Nanobody design against a UTRA domain-containing protein

The target was a UTRA domain-containing protein from Enterobacteriaceae.

Target sequence: QTLAPLIAVTPSTELYRITGWGALEGHKVFYHETYINLEVAPGFIEQLENHSFSSVWEKCYQKETVVKKLIFKPVRMPGDISKYLGGSAGMPAILIEKHRADQQGNIVQIDIEYWRF

Starting nanobody, numbered sequentially along the chain: QVQLQESGGGLVQAGGSLRLTCALSERIDSVSNLGWFRQPPGKEREFVASLAVVTGRTHYTDSVKGRFTISRDNAENTLYLQMNSLKTEDTAVYYCAAFASTNPFSFSYYIYWGQGTQVTVSS

Computed backbone of the complex, before any changes:
Amino acid sequence: QTLAPLIAVTPSTELYRITGWGALEGHKVFYHETYINLEVAPGFIEQLENHSFSSVWEKCYQKETVVKKLIFKPVRMPGDISKYLGGSAGMPAILIEKHRADQQGNIVQIDIEYWRF
Amino acid sequence: QVQLQESGGGLVQAGGSLRLTCALSERIDSVSNLGWFRQPPGKEREFVASLAVVTGRTHYTDSVKGRFTISRDNAENTLYLQMNSLKTEDTAVYYCAAFASTNPFSFSYYIYWGQGTQVTVSS
């Protein structure tokens, strides 16, 4: 479907969206959007400097996160993302959507990733 | 290295408007995210607004939705924050930030911060 329904974990939750890409040997191979629940982790963003998301959760917020839901499906790459990765609009991609929960089962992070073949 | 410089802050009466400008030393498409943060007096720095460079998608903290607008001008390498209907609670030092990905396998980032610009909203 579209990206719009992917961001809500609760109606009142304050979310922060961070996006990025990854490259292999100088070629961009994926694009991601990651959503962080800033209500439970207000200083999270500043801690990302040279730390992974999971490391920040564990070390700064004492949360062991687990993937509670994983969606893995072939899609057509959205046009703006495919141009950015150096491909054609609608090129094939794998969509990976991960919902990460803390020890109490509350969703604290959602990752939306588009990988080119 | 990305250097960021904010301008456009100042003193304004409640209900008024200000437009903050952030000049980047590099092209906007060299980073993945742009954002505005603010530090109110005696408080920690907090998120205000962000913009995903590739898609143009924006996000706002709830207290500024409908009043603040983040935007950019790629040709001028400039990020903006239009602040309308200002409230005394918006008083803070405002910082722009740029996020550059450093490690594709761990999603690590360098975060480049500006020096800040003071916004003071008087009643």

All structures and effects on binding described here were predicted by computation, not measured.

The first variant was V31I/R57K/H59Y. Binder V31 had grazed target W21, R57 had formed a salt bridge with target E33 beside the like-charged R17, and H59 had hydrogen-bonded to the target's L15 backbone. The variant ranked lower than the starting design, which remained the incumbent. It could not be placed reliably on the target, though the CDR2 edits may have disturbed the polar contacts.

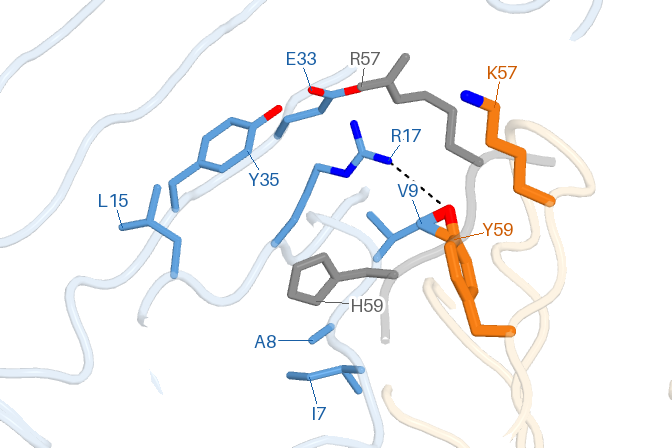
R57K and H59Y near target L15, R17 and E33, with old side chains in gray, new ones in orange and target residues in blue. Throughout, dashed lines are the polar contacts of just the one model drawn; the description keeps to bonds found in a majority of the models.

Y110P/I111R changed CDR3 residues that had only brushed the target, Y110 at E49 and N50, and I111 at I45, E46 and E49. It ranked lower and was dropped. Its binding geometry was uncertain. Arginine might seem suited to these glutamates, but proline restricts the backbone and could have distorted the loop.

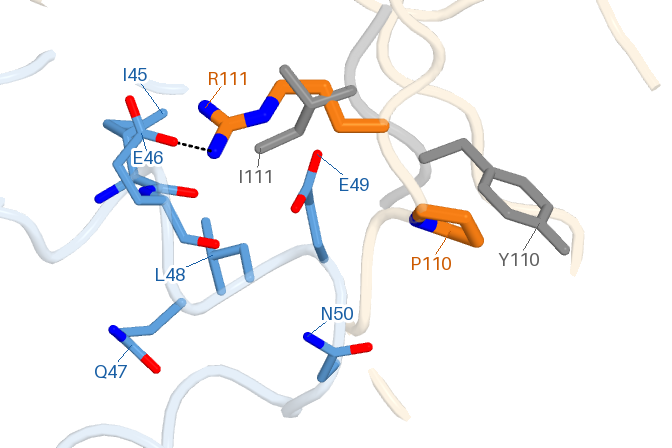
Y110P and I111R beside target I45, E46, E49 and N50.

In N33S/V54A, the CDR1 asparagine had hydrogen-bonded to target T19 and touched I18, while the CDR2 valine had rested against target Y31 and Y84. The pair ranked below the incumbent. No dependable pose emerged, and either shorter side chain may have fallen short of its partners.

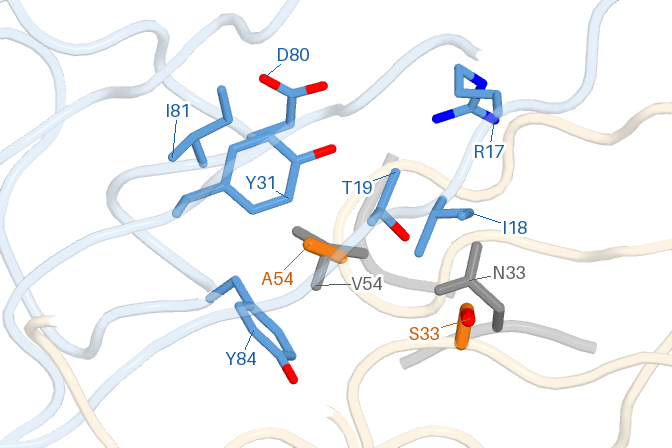
N33S and V54A with target I18, T19, Y31 and Y84.

V31L/S32G altered CDR1 where both residues had met target W21 and the serine had also hydrogen-bonded to T19. This too ranked lower. The modelled complex was too uncertain to interpret, although glycine would have removed a hydroxyl and could have loosened the loop.

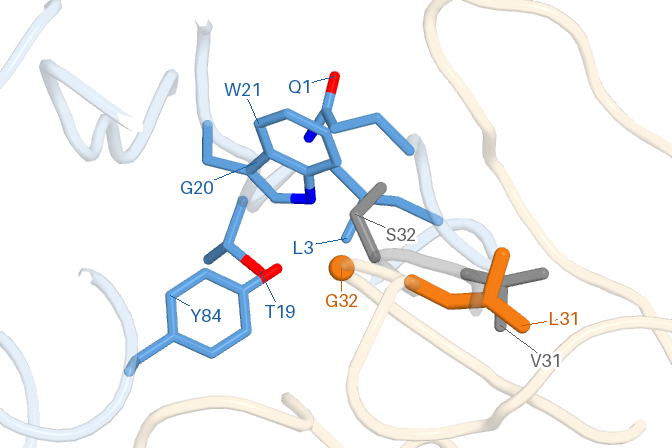
V31L and S32G near target T19, G20 and W21.

S32G/V54A combined edits to the serine bonded to target T19 and the valine lying against target Y31 and Y84. It ranked lower, again without a trustworthy placement. Trimming side chains at both sites plausibly cost contact, and the starting design stayed the incumbent.

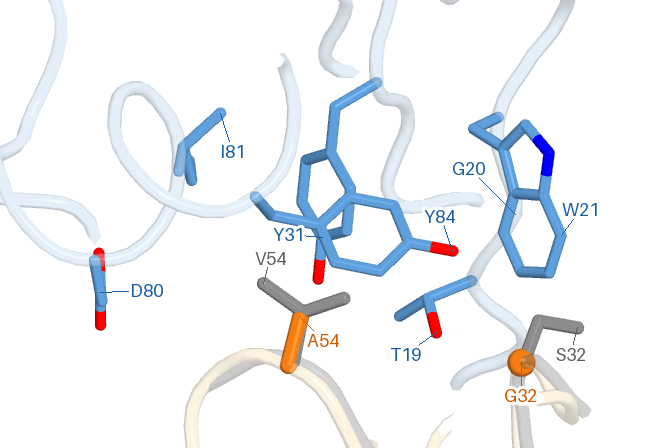
S32G and V54A near target T19, W21, Y31 and Y84, with the variant laid onto the earlier design's pose.

Next came T55R/P104F. In CDR2, T55 had just reached target Y31, E33, D80 and I81, and in CDR3, P104 had touched target G22. The variant ranked far higher and became the incumbent. R55 formed salt bridges with target E33 and D80 and lay along I81, while F104 spread across target G22, A23, V29, F30 and W115. A long cation at an acidic patch and a ring on a nonpolar surface could each have helped, evidently outweighing lost framework contacts with target E14 and E46.

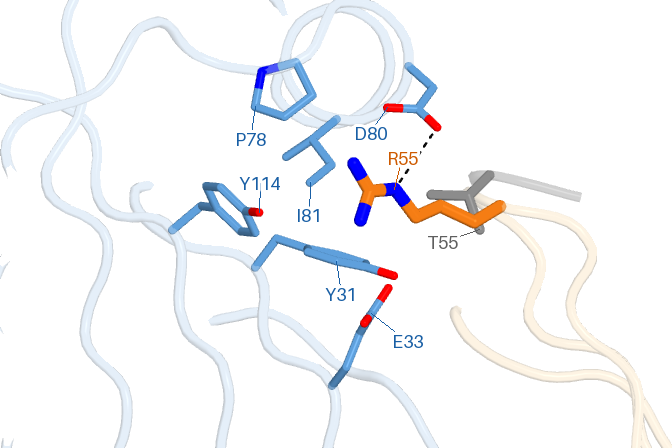
T55R among target Y31, E33, D80 and I81.

S32N/S50N/F107G replaced the serine bonded to target T19, a CDR2 serine by then without a consistent partner, and a CDR3 ring contacting target F30, H32, F53 and E113. It ranked higher, and all three edits were carried forward. Binder N32 kept the backbone bond to T19 and added a hydrogen bond to target Y84, and binder N50 bonded to target Y16. G107 made no lasting contact, but binder F104 now lay against F30, H32 and F53. That replacement may explain why the ring could be spared while the amides reached tyrosines.

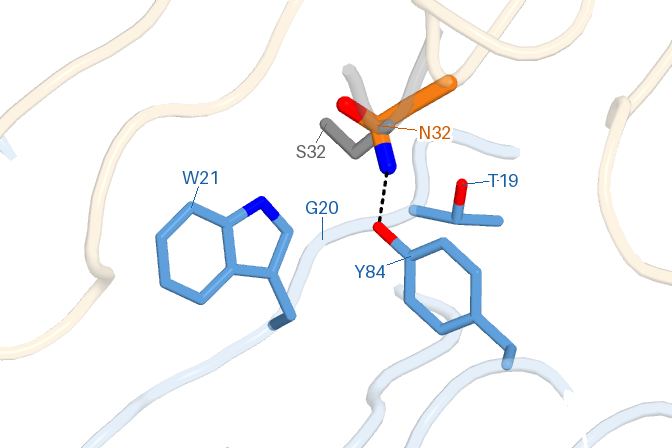
S32N with target T19, W21 and Y84.

F105M/Y109V exchanged two CDR3 aromatics. F105 had covered target G22, A23, L24, V29, F30 and W115. Y109 had nestled among target I18, T19, L48 and F53, hydrogen-bonding to H32 and the backbones of T19 and L48. The variant ranked far lower. M105 retained only target L24 and F30, and V109 merely skimmed L48 and E49. Nonpolar character alone was apparently no substitute for broad rings and the tyrosine hydroxyl.

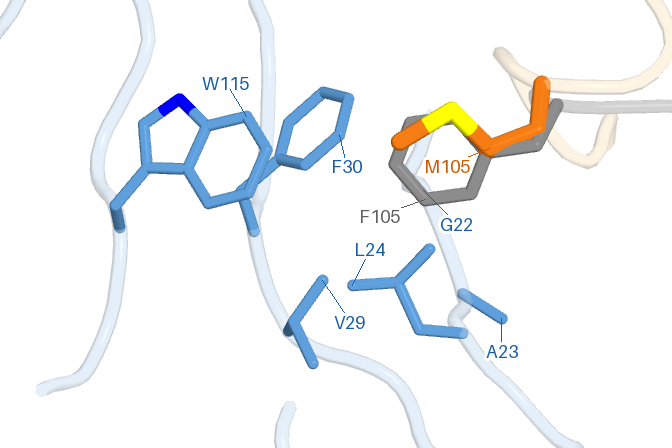
F105M against target A23, L24, F30 and W115.

In V54T/S101N, the valine had sat against target Y31 and Y84, and the CDR3 serine had bonded through its backbone to target W21. The ranking was lower. T54 kept the same neighbours and N101 contacted target G20 and W21, while binder R55 lost touch with target P78. The contacts explained little, but a hydroxyl may suit the tyrosine faces less than valine's methyl does.

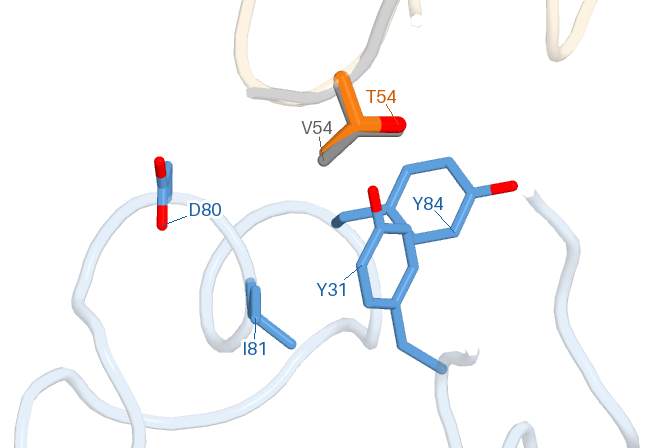
V54T beside target Y31 and Y84.

S101N/S108L changed the same serine at target W21, along with one hydrogen-bonded to the target's E49 backbone. It ranked about level with the incumbent and was not adopted. N101 bonded more extensively to W21 and L108 touched target N50 and H51, but the salt bridge from binder R45 to target E46 disappeared. Gains and losses may have cancelled. With S101N tolerated here, V54T looked the likelier liability in the previous variant.

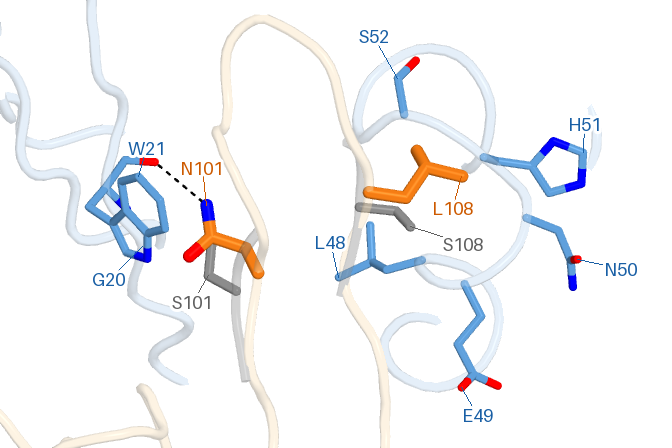
S101N and S108L near target W21, E49, N50 and H51.

N50D/R55K altered the asparagine bonded to target Y16 and the arginine that had paired with target D80 while lying along Y31, P78 and I81. It ranked far below the incumbent, with no credible pose to inspect. Lysine keeps the charge but lacks arginine's flat guanidinium group, and aspartate's side chain cannot donate a hydrogen bond as the amide can. Either difference could have mattered.

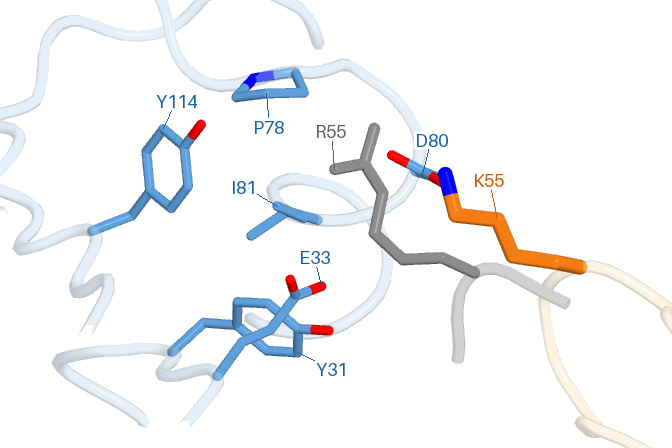
R55K near target Y31, P78, D80 and I81.

N32L/N50L/N103R replaced three binder asparagines, which had hydrogen-bonded to target T19 and Y84, to Y16, and to the A23 backbone, respectively. The result ranked far lower. L32 kept its backbone bond and touched target G20, W21 and Y84, but could not hydrogen-bond to the tyrosine. L50 only grazed target R17 and I45, and R103 found no regular partner. Compact polar groups probably fitted these sites better than leucine or arginine.

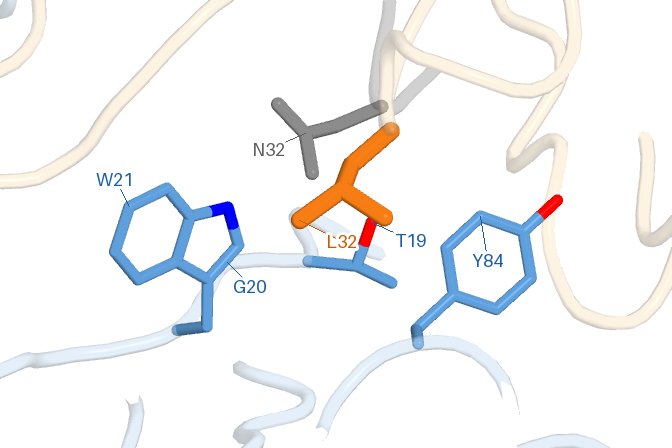
N32L with target T19, G20, W21 and Y84.

R55D/S101N reversed the charge facing target D80 and again changed the serine bonded to target W21. It ranked far lower. D55 found a salt bridge with target R17 but sat close to the acidic E33 and D80, and N101 scarcely reached W21. Since S101N had appeared in a variant that held level, repulsion and the lost D80 pairing were the more likely causes.

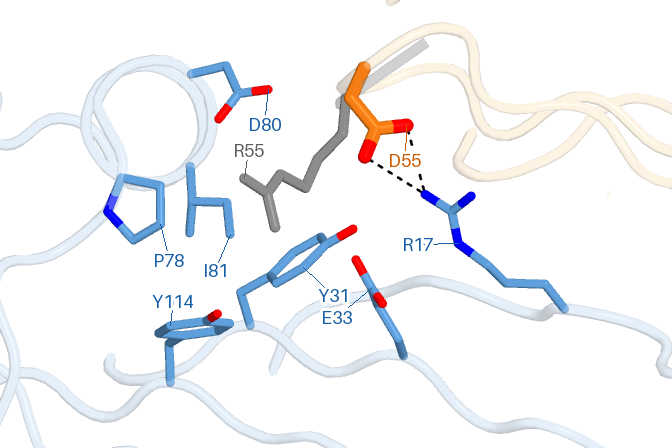
R55D among target R17, E33 and D80.

V54D/T102L changed the valine against target Y31 and Y84 and a CDR3 threonine in slight contact with target W21. This variant ranked far lower and could not be positioned with confidence. A carboxylate against aromatic rings, near target D80, would probably be unfavorable, though a cost from T102L could not be excluded.

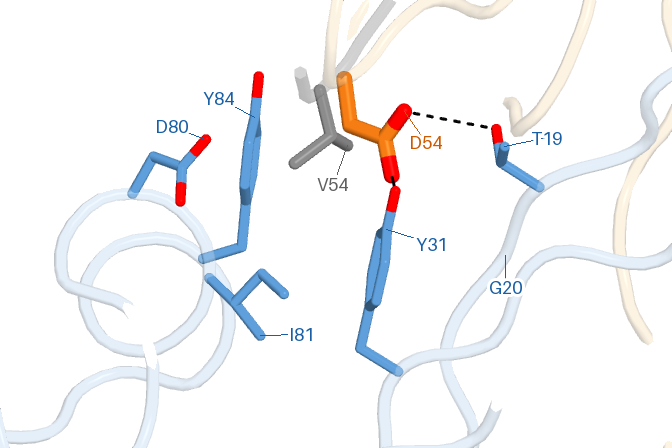
V54D near target Y31, D80 and Y84.

S101Y/F104Y put tyrosines in place of the serine bonded to target W21 and the phenylalanine resting on target F30, H32 and F53. The pair ranked far lower. Y104 preserved those contacts and its backbone bond to W21, whereas Y101 touched only target G20. Binder R55 and N103 also lost contact with target P78 and G22, respectively. Crowding at 101 or a partly buried hydroxyl at 104 might have been responsible.

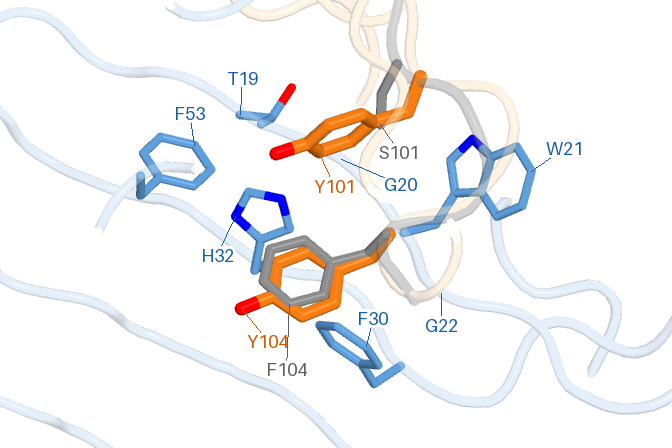
S101Y and F104Y with target G20, W21, F30, H32 and F53.

In V31F/S108G, the valine had made no persistent contact, and the serine had bonded to the target's E49 backbone. The variant ranked higher and took over as the incumbent. F31 also stayed clear of the target, G108 lightly touched target L48 and H51, and hydrogen bonds from binder Y109 to target H32 and from binder I111 to target E49 were lost. The contacts did not explain the gain, which may have come from loop shape.

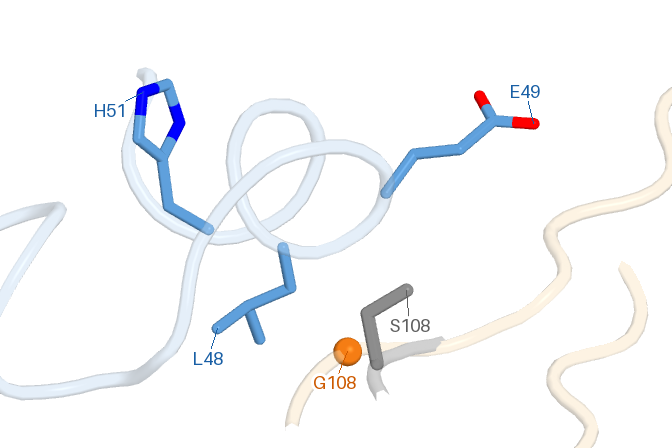
S108G beside target L48, E49 and H51.

N50D/I111G changed the asparagine bonded to target Y16 and the R17 backbone, and the isoleucine now leaning on target E46 and E49. It ranked far lower. D50 held Y16 but lost the R17 bond, and G111 left the interface. The binder shifted, gaining framework contacts with target I45, E46 and E49 while CDR1 lost hydrogen bonds to T19 and Y84. Losing either the amide donor or the isoleucine's support could have prompted the move.

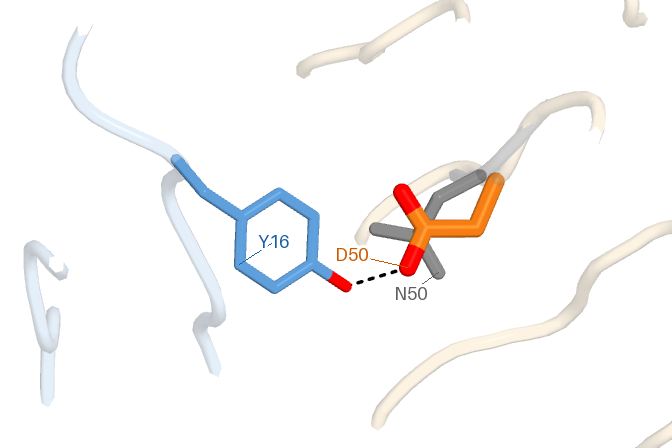
N50D at target Y16, with the old binder laid onto the new pose.

R57S/N103A shortened the arginine paired with target E33 beside R17, and the asparagine that had touched target W21 and bonded to the A23 backbone. It too ranked far lower. S57 hydrogen-bonded to R17 but lost the salt bridge, A103 made only faint contact with W21, and binder F105 lost target G22. Relieving the like-charge approach apparently did not repay these losses.

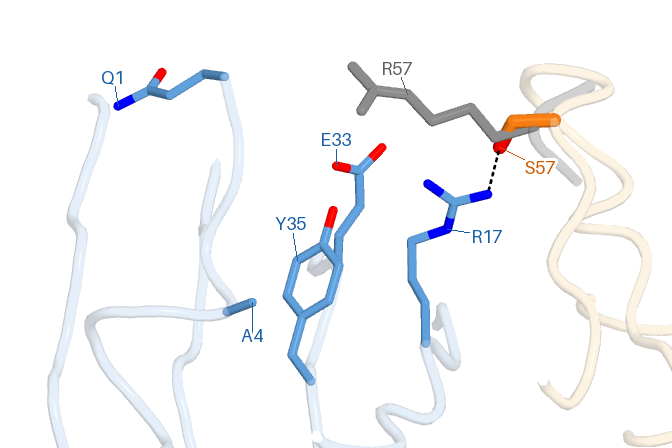
R57S near target R17 and E33.

The best design overall was the incumbent carrying V31F/S32N/S50N/T55R/P104F/F107G/S108G. It ranked far higher than the start, and its interface was predicted with confidence.

Final sequence: QVQLQESGGGLVQAGGSLRLTCALSERIDSFNNLGWFRQPPGKEREFVANLAVVRGRTHYTDSVKGRFTISRDNAENTLYLQMNSLKTEDTAVYYCAAFASTNFFSGGYYIYWGQGTQVTVSS

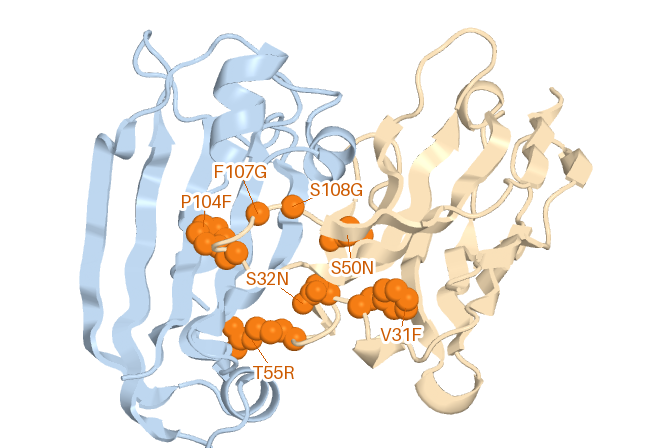
The final complex, with the target in pale blue, the binder in pale orange and side chains that differ from the start as orange spheres.

The predictions favored an aromatic CDR3, with binder F104 against target F30, H32 and F53, F105 over target L24 and W115, and Y109 among target I18, L48 and F53, backed by F99 at target I18 and I45. They favored asparagines at binder 32, 33, 50 and 103, hydrogen-bonding along the target's Y16 to A23 stretch and to Y84. In CDR2 they preferred valine at 54 against target Y31 and Y84, and arginines at 55 and 57 facing target D80 and E33. The preferred design also had a small residue at 101, isoleucine at 111, and glycine at 107 and 108.

The predictions argued against acidic residues at binder 50, 54 and 55, lysine in place of the CDR2 arginines, smaller side chains at 105 and 109, and leucine in place of the bonding amides. Because every variant combined edits, these preferences remained inferences about individual positions.